The target is the chemotaxis protein CheY from Sphingomonas.

Target sequence: MAKRVLVVEDNELNLKLFCDLLRAHGMTAEPVRDGREAVARARAFGPDLIVMDIQMPHVTGYELILELMVDEQLRDIPVMAVTAYAGRDDEERIRAAGARSYVSKPISLARFMDAVNALL

Starting minibinder sequence: SKIDRIAALFLKDALGFGLANERLLKYGGLMIENLRKVKDPTKDNLYEALDKAFEEVFKKYGYTKEDKKAIEDAKTLLQRAIVNVKN

Folding the sequences together gives this model.
């Protein structure tokens, strides 16, 4: 069965890149451009993994990860955070919110796929 | 060649996303020239070569916000081109 990945990313080019890459590796990728929809879309889609951009307008990925972690249906789904590099404090905050792994921008596609495969 | 097809996809996407400008085309071109050096290109070795090309271009030219954005966008467009290129 193909693994199902929800991708939450407000930048259209990045969103298309991540989804194209995941699909090229045999996965079902569901794009979410508006972070405010992420939890509802996760419930509807039933992902095996959530790829979450931390820096988004309107709602941060930190807030979304915390919301996922308190949801009985969704809390066991691993979250891979994607973020602009900002230092050790951001990494600690991402892990404290509940993210299982972290990949910094600018993205290395090899590291991105390694992190995805490690969580699936 | 495969690199020529990647360059064509890069330009098509740059125009389609409304990202094409003088900076983007310059930095994308420099990265593409680095990709041309790869012997027997595969997607995996092109991803690695692109990461290296990005670092070189960013170090040399990545001073203003406009240059940084153009260099980052060029990398992302080329990543997508490599993912989607046909043999």
């Amino acid at each position: 069965m193909a693994k199902r990945v929800l991708v939450v990313e407000d930048n259209e080019l990045n969103l298309k890149l991540f989804c194209d890459l995941l699909r090229a590796h045999g996965m079902t990728a569901e794009p979410v451009r508006d972070g405010r929809e992420a939890v509802a879309r996760a419930r509807a889609f039933g992902p095996d993994l959530i790829v979450m951009d931390i820096q988004m307008p309107h709602v941060t990925g930190y807030e979304l990860i915390l919301e996922l972690m308190v949801d009985e249906q969704l809390r066991d789904i691993p979250v891979m955070a994607v973020t602009a590099y900002a230092g050790r404090d951001d990494e600690e905050r991402i892990r404290a919110a509940g993210a299982r792994s972290y990949v910094s921008k600018p993205i290395s596609l090899a590291r991105f796929m390694d992190a995805v495969n490690a969580l699936l | 060649s495969k690199i020529d097809r990647i360059a064509a996809l890069f330009l098509k996407d740059a125009l389609g996303f409304g990202l094409a400008n003088e900076r983007l085309l310059k930095y994308g071109g420099l990265m593409i020239e680095n990709l041309r050096k790869v012997k027997d290109p595969t997607k995996d070795n092109l991803y690695e070569a692109l990461d290296k090309a990005f670092e070189e271009v960013f170090k040399k030219y990545g001073y203003t916000k406009e240059d940084k954005k153009a260099i980052e966008d060029a990398k992302t467009l080329l990543q997508r081109a490599i993912v989607n290129v046909k043999n």

All structures and binding effects described here are computed predictions, not measurements.

## Step 1: Gln79Leu

The binder's Gln79, in helix 4, rests against the target's Leu17 and Leu109 and hydrogen-bonds to the backbone of Ile107. What happens with leucine in its place?

Predicted binding is greatly reduced, and the starting design remains the running best. The variant cannot be placed reliably on the target. Leucine could suit the nonpolar neighbors, but it lacks glutamine's amide, so the lost hydrogen bond is a likely cause.

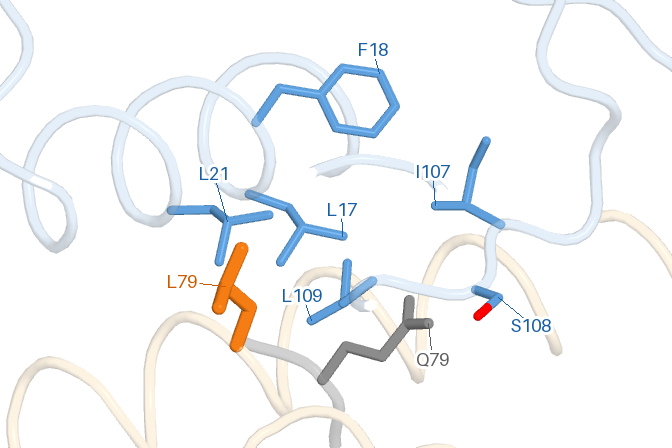
Gln79Leu, overlaid on the earlier pose near the target's Leu17, Ile107 and Leu109, with the old side chain gray, the new one orange and target residues blue. Dashes in these pictures mark polar contacts in a single prediction; a bond that most other predictions lack is treated as absent in the text.

## Step 2: Leu11Asn

Leu11, in the binder's helix 1, has no lasting contact with the target. Does a polar asparagine here make a difference?

Predicted binding is greatly improved, and this variant becomes the running best. Asn11 makes no lasting contact either, so the interface does not explain the gain. The effect may come through the binder's own fold.

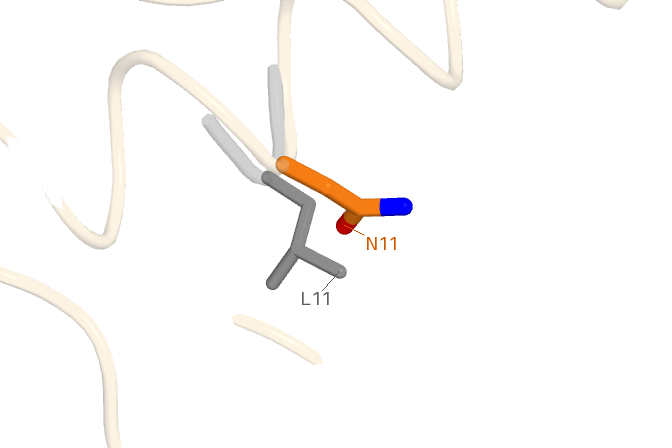
Leu11Asn, with no target residue near enough to show.

## Step 3: Lys75Ile and Leu77Phe

In the binder's helix 4, Lys75 hydrogen-bonds to the backbone of the target's Ile107, and Leu77 lies against Leu13. How do isoleucine and phenylalanine compare?

The variant is a poorer predicted binder and is set aside. Phe77 still meets Leu13, but Ile75 only grazes Pro106 and has no side-chain donor for Ile107. That missing bond may account for the decline, though the substitutions are not tested separately.

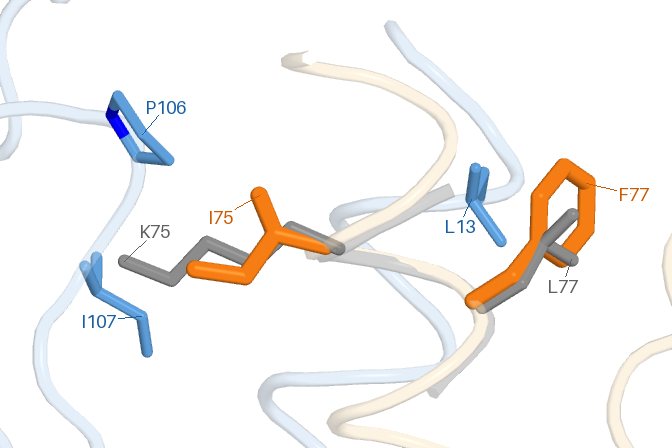
Lys75Ile and Leu77Phe beside the target's Leu13, Pro106 and Ile107.

## Step 4: Tyr47Ile

The binder's Tyr47, in helix 3, leans on the target's Leu109. Can isoleucine do the same job?

Predicted binding is reduced, so Tyr47 stays. Ile47 reaches Leu109, but the binder's Asp51 no longer fits closely against Ser108. The smaller, branched side chain may support this edge of the interface less well than tyrosine does.

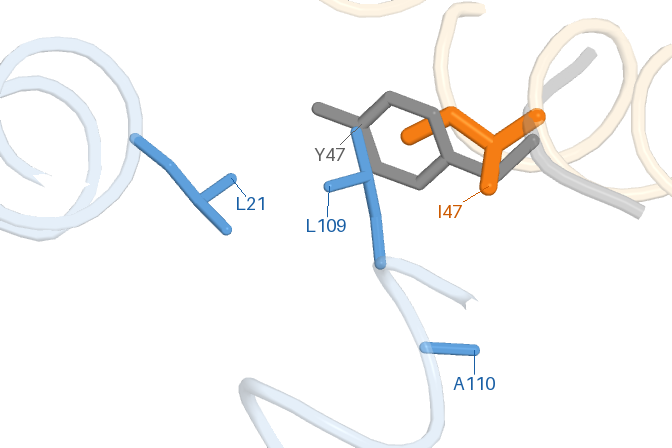
Tyr47Ile near the target's Leu21, Leu109 and Ala110.

## Step 5: Phe17Asp and Arg80Glu

Phe17, in the binder's helix 1, covers the target's Glu12, Leu13 and Lys16. Arg80, in helix 4, lies along Lys16 and Leu17 and forms a salt bridge with Asp20. What if both become acidic?

The result is a much poorer predicted binder, with no dependable placement on the target, and it is discarded. Asp17 would put a charge where a ring covered Leu13, and Glu80 would face the like-charged Asp20. Either could be responsible.

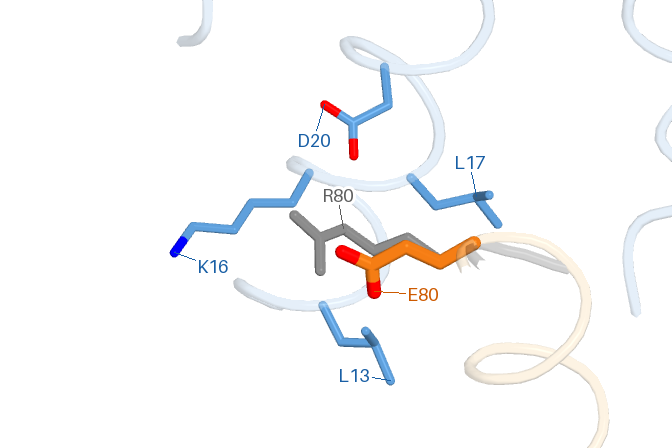
Arg80Glu, overlaid on the earlier pose beside the target's Leu13, Lys16, Leu17 and Asp20.

## Step 6: Phe17Met and Thr76Ser

The binder's Phe17 spans the target's Glu12, Leu13 and Lys16, while Thr76, in helix 4, touches Leu13. How does the design fare with methionine and serine?

Predicted binding is sharply reduced, and neither substitution is kept. Met17 retains only Leu13, while Ser76 trades that residue for a hydrogen bond to the target's Asn14. The binder's Asp73 gains contact with Leu13 as Leu77 loses it. The new bond apparently cannot make up for thinner nonpolar coverage.

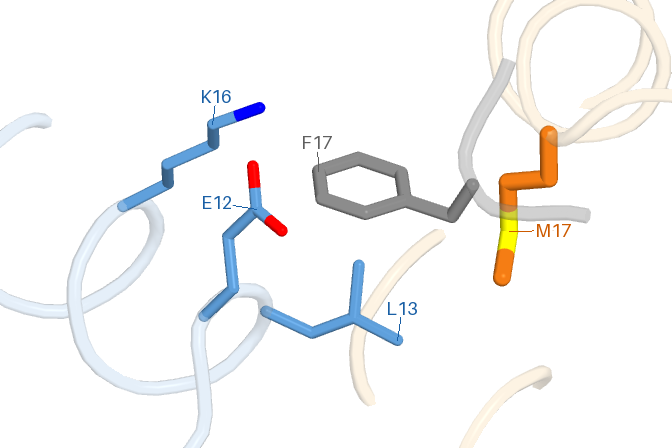
Phe17Met beside the target's Glu12, Leu13 and Lys16.

## Step 7: Pro41Lys and Arg80Ile

Pro41 sits in a binder loop without lasting target contact. Arg80 runs along the target's Lys16 and Leu17 and pairs with Asp20. What do lysine at 41 and isoleucine at 80 bring?

This is a better predicted binder, and it becomes the running best. Lys41 stays clear of the target, and Ile80 holds Lys16 and Leu17 without the salt bridge. The binder's Leu19 and Asp73 now reach Leu13, and Thr76 reaches Leu17. A compact nonpolar residue at 80 may let the surfaces settle closer, although Lys41 could contribute indirectly.

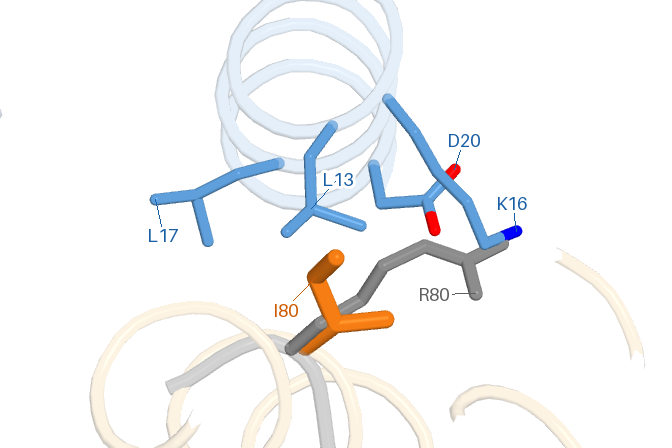
Arg80Ile among the target's Leu13, Lys16, Leu17 and Asp20.

## Step 8: Phe17Met, Asp73Asn and Val83Ser

The binder's Phe17 contacts the target's Glu12, Leu13 and Lys16. In helix 4, Asp73 touches Leu13, and Val83 sits against Asp20 and Leu21. What follows when all three are replaced?

Predicted binding is greatly reduced, and the running best stands. No reliable bound arrangement emerges. Losing the ring at 17 and putting polar serine beside Leu21 could both weaken nonpolar packing, but no single substitution can be blamed.

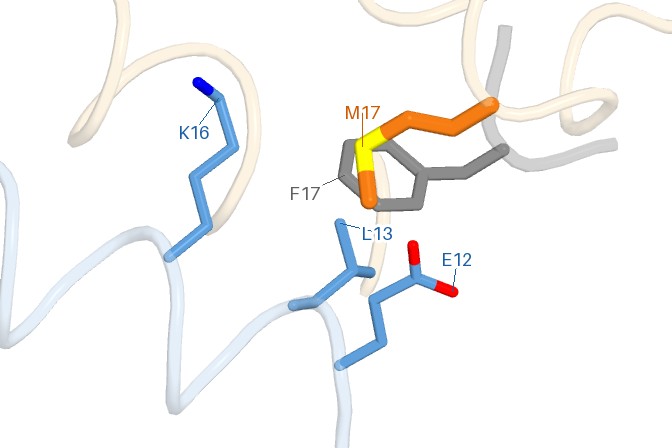
Phe17Met near the target's Glu12, Leu13 and Lys16.

## Step 9: Phe17Trp and Tyr47Phe

The binder's Phe17 lies across the target's Glu12, Leu13 and Lys16, and Tyr47 meets Leu109. Are other aromatic residues interchangeable with them?

The pair gives a poorer predicted binder and is not carried forward. Trp17 and Phe47 touch the same target residues as before, so the contacts leave the decline unexplained. Tryptophan's bulk or the missing tyrosine hydroxyl might matter.

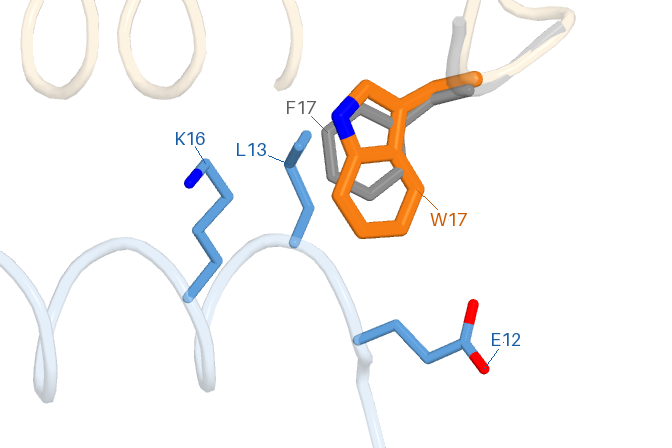
Phe17Trp against the target's Glu12, Leu13 and Lys16.

## Step 10: Asp51Gln, Asp73Asn and Lys75Gln

Asp51, in the binder's helix 3, nestles against the target's Ser108 and hydrogen-bonds to it. Asp73 touches Leu13, and Lys75 bonds to the Ile107 backbone. Can neutral amides stand in for these charged residues?

Predicted binding is reduced, and all three are dropped. Asn73 keeps Leu13, but Gln51 and Gln75 merely brush Pro106, and the binder's Gln79 loses Leu109. Although glutamine can form hydrogen bonds, its reach or lack of charge seems ill suited to this target loop.

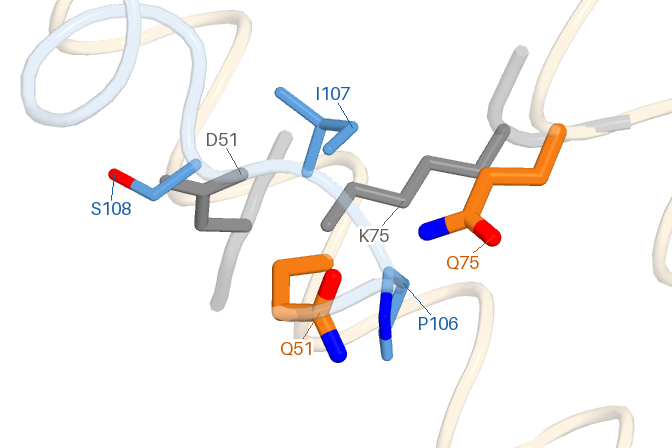
Asp51Gln and Lys75Gln beside the target's Pro106, Ile107 and Ser108.

## Step 11: Leu15Glu, Gly29Ala and Arg36Glu

The binder's Leu15, in helix 1, and Gly29 and Arg36, in helix 2, have no persistent target contacts. What is the effect of changing them together?

Predicted binding is improved, making this the running best. None of the new residues engages the target, so contacts offer no explanation. Alanine favors helices more than glycine does, and the glutamates make the binder more negative, but the contribution of each is unknown.

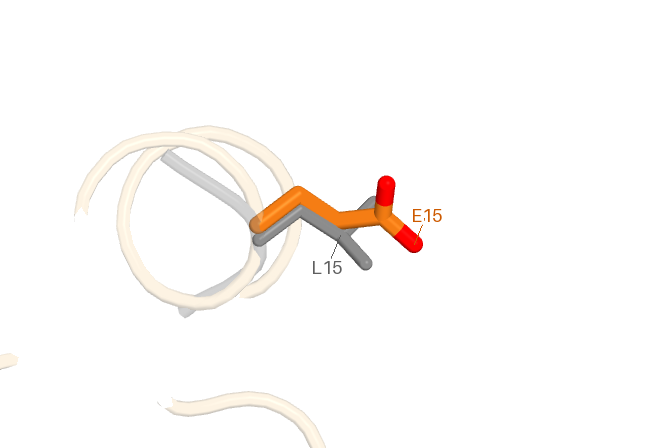
Leu15Glu, with no target residue close enough to appear.

## Step 12: Asp51Phe, Phe54Arg and Leu77Ala

In the binder's helix 3, Asp51 bonds to the target's Ser108 and Phe54 rests on Pro106. Leu77 contacts Leu13. How does the interface respond to these three substitutions?

The variant is a far poorer predicted binder and is rejected. Phe51 spreads over Pro106, Ile107 and Ser108 without the hydrogen bond, and Arg54 stays on Pro106. Ala77 loses Leu13, which the binder's Ile80 now touches, and Lys75 loses its bond to Ile107. The added contact with the loop probably cannot replace the lost hydrogen bonds and leucine packing.

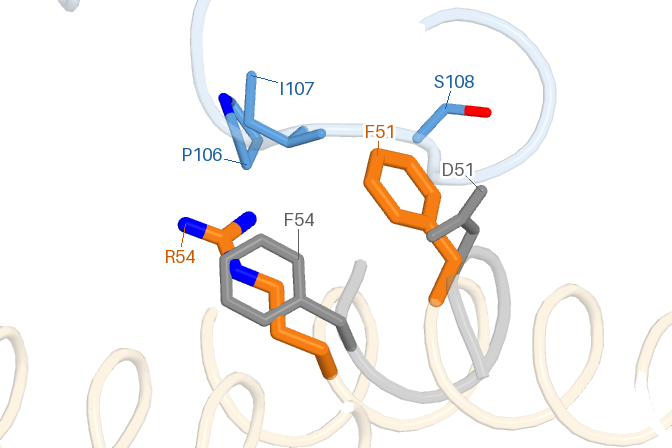
Asp51Phe and Phe54Arg along the target's Pro106, Ile107 and Ser108.

## Step 13: Phe54Tyr and Val83Phe

The binder's Phe54 sits on the target's Pro106, and Val83 on Asp20 and Leu21. What happens when both side chains grow?

Predicted binding is strongly reduced, leaving the running best in place. Tyr54 keeps Pro106, and Phe83 adds Ala24 to valine's contacts. However, the binder loses the hydrogen bonds from Lys75 to Ile107 and from Asn84 to Asp20, along with Thr76's contact with Leu17. All involve helix 4, suggesting that the extra bulk displaces it.

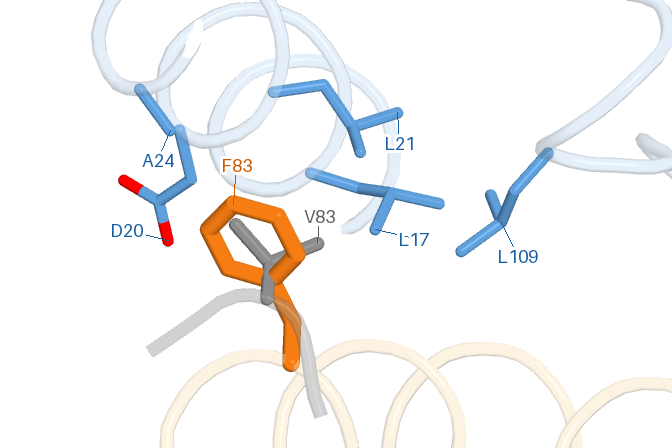
Val83Phe near the target's Leu17, Asp20, Leu21 and Ala24.

## Step 14: Asp51Asn

The binder's Asp51 fits against the target's Ser108 and hydrogen-bonds to it. Does asparagine, similar in shape but uncharged, behave alike?

It makes a poorer predicted binder, so Asp51 remains. Asn51 has no lasting target contact, and the binder's Lys75 loses its bond to Ile107. Glutamine and phenylalanine at 51 also lacked the Ser108 bond, which suggests that a short carboxylate suits this site and may help position Lys75.

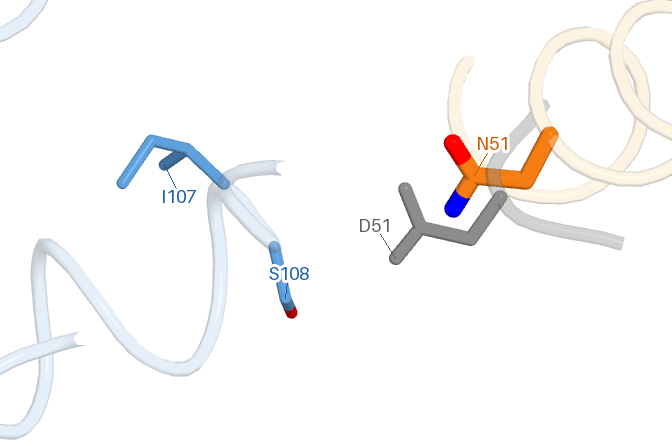
Asp51Asn beside the target's Ile107 and Ser108.

## Step 15: Asp73Asn, Lys75Gln and Ile80Met

Along the binder's helix 4, Asp73 meets the target's Leu13, Lys75 bonds to the Ile107 backbone, and Ile80 lies on Lys16 and Leu17. How do two amides and a methionine perform?

Predicted binding is greatly reduced, and none is retained. Met80 extends its contacts to Leu13, but Asn73 only skims that residue, and Gln75 brushes Pro106 and Ile107 without bonding. The missing backbone bond is again a plausible contributor, though the other substitutions may share the blame.

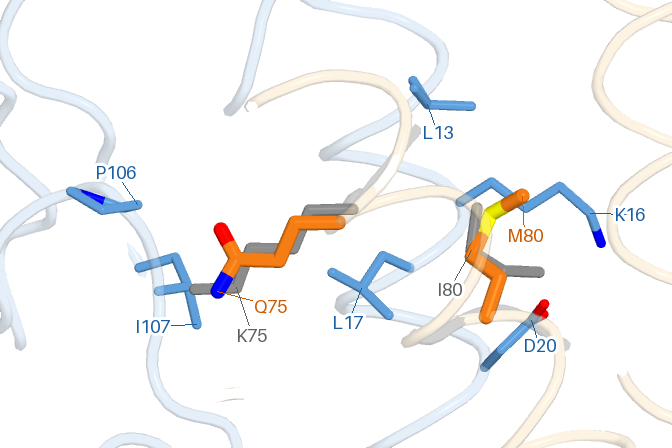
Ile80Met and Lys75Gln near the target's Leu13, Lys16, Leu17, Asp20, Pro106 and Ile107.

## Step 16: Asp73Leu

The binder's Asp73 lies against the target's Leu13. What does a leucine do opposite this nonpolar neighbor?

The result is a much poorer predicted binder, and Asp73 stays. Leu73 makes only glancing contact with Leu13, and the binder's Thr76 loses Leu17. Aspartate's size or charge may help seat helix 4. Every variant with asparagine here also has reduced predicted binding, though each carries other substitutions.

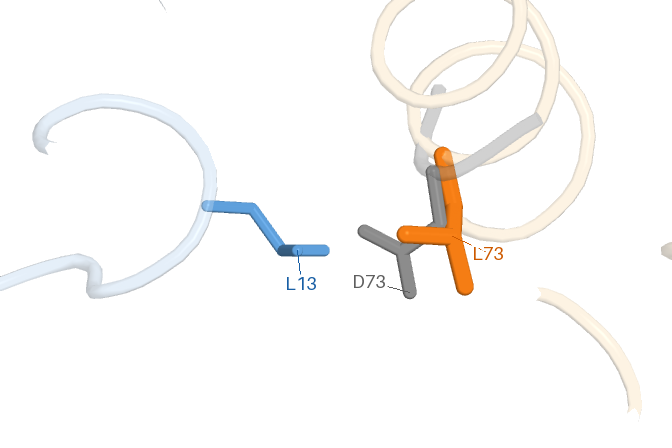
Asp73Leu beside the target's Leu13.

## The final design

The best design overall comes from step 11 and carries Leu11Asn, Leu15Glu, Gly29Ala, Arg36Glu, Pro41Lys and Arg80Ile. It is a far better predicted binder than the start, with a confidently modelled interface. Of these substitutions, only Arg80Ile touches the target.

Final sequence: SKIDRIAALFNKDAEGFGLANERLLKYGALMIENLEKVKDKTKDNLYEALDKAFEEVFKKYGYTKEDKKAIEDAKTLLQIAIVNVKN

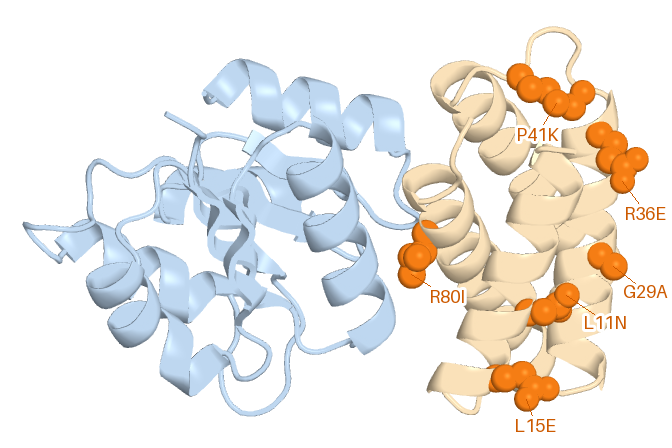
The final complex, with the target pale blue, the binder pale orange and side chains that differ from the start as orange spheres.

## What this target wants

The predictions favor close nonpolar coverage of the target's helical surface around Leu13, Lys16, Leu17 and Leu21. The binder supplies it with an aromatic Phe17 and the modestly sized Leu19, Thr76, Leu77, Ile80 and Val83. Asp73 is preferred over leucine beside Leu13. The target's Asp20 takes a hydrogen bond from the binder's Asn84, and a salt bridge from position 80 appears dispensable.

At the target's Pro106 to Ser108 loop, the predictions favor precise polar partners: the binder's Asp51 for Ser108, and Lys75 and Gln79 for the Ile107 backbone. The rings of Phe54 and Tyr47 flank them, covering the target's Pro106 and Leu109.

The predictions argue against replacing those polar partners, even with similar residues. Combinations that put acids at binder positions 17 and 80, shrink the side chains on Leu13, or add bulk at 54 and 83 also fare poorly. Positions away from the interface deserve attention too, since Leu11Asn alone greatly improves predicted binding.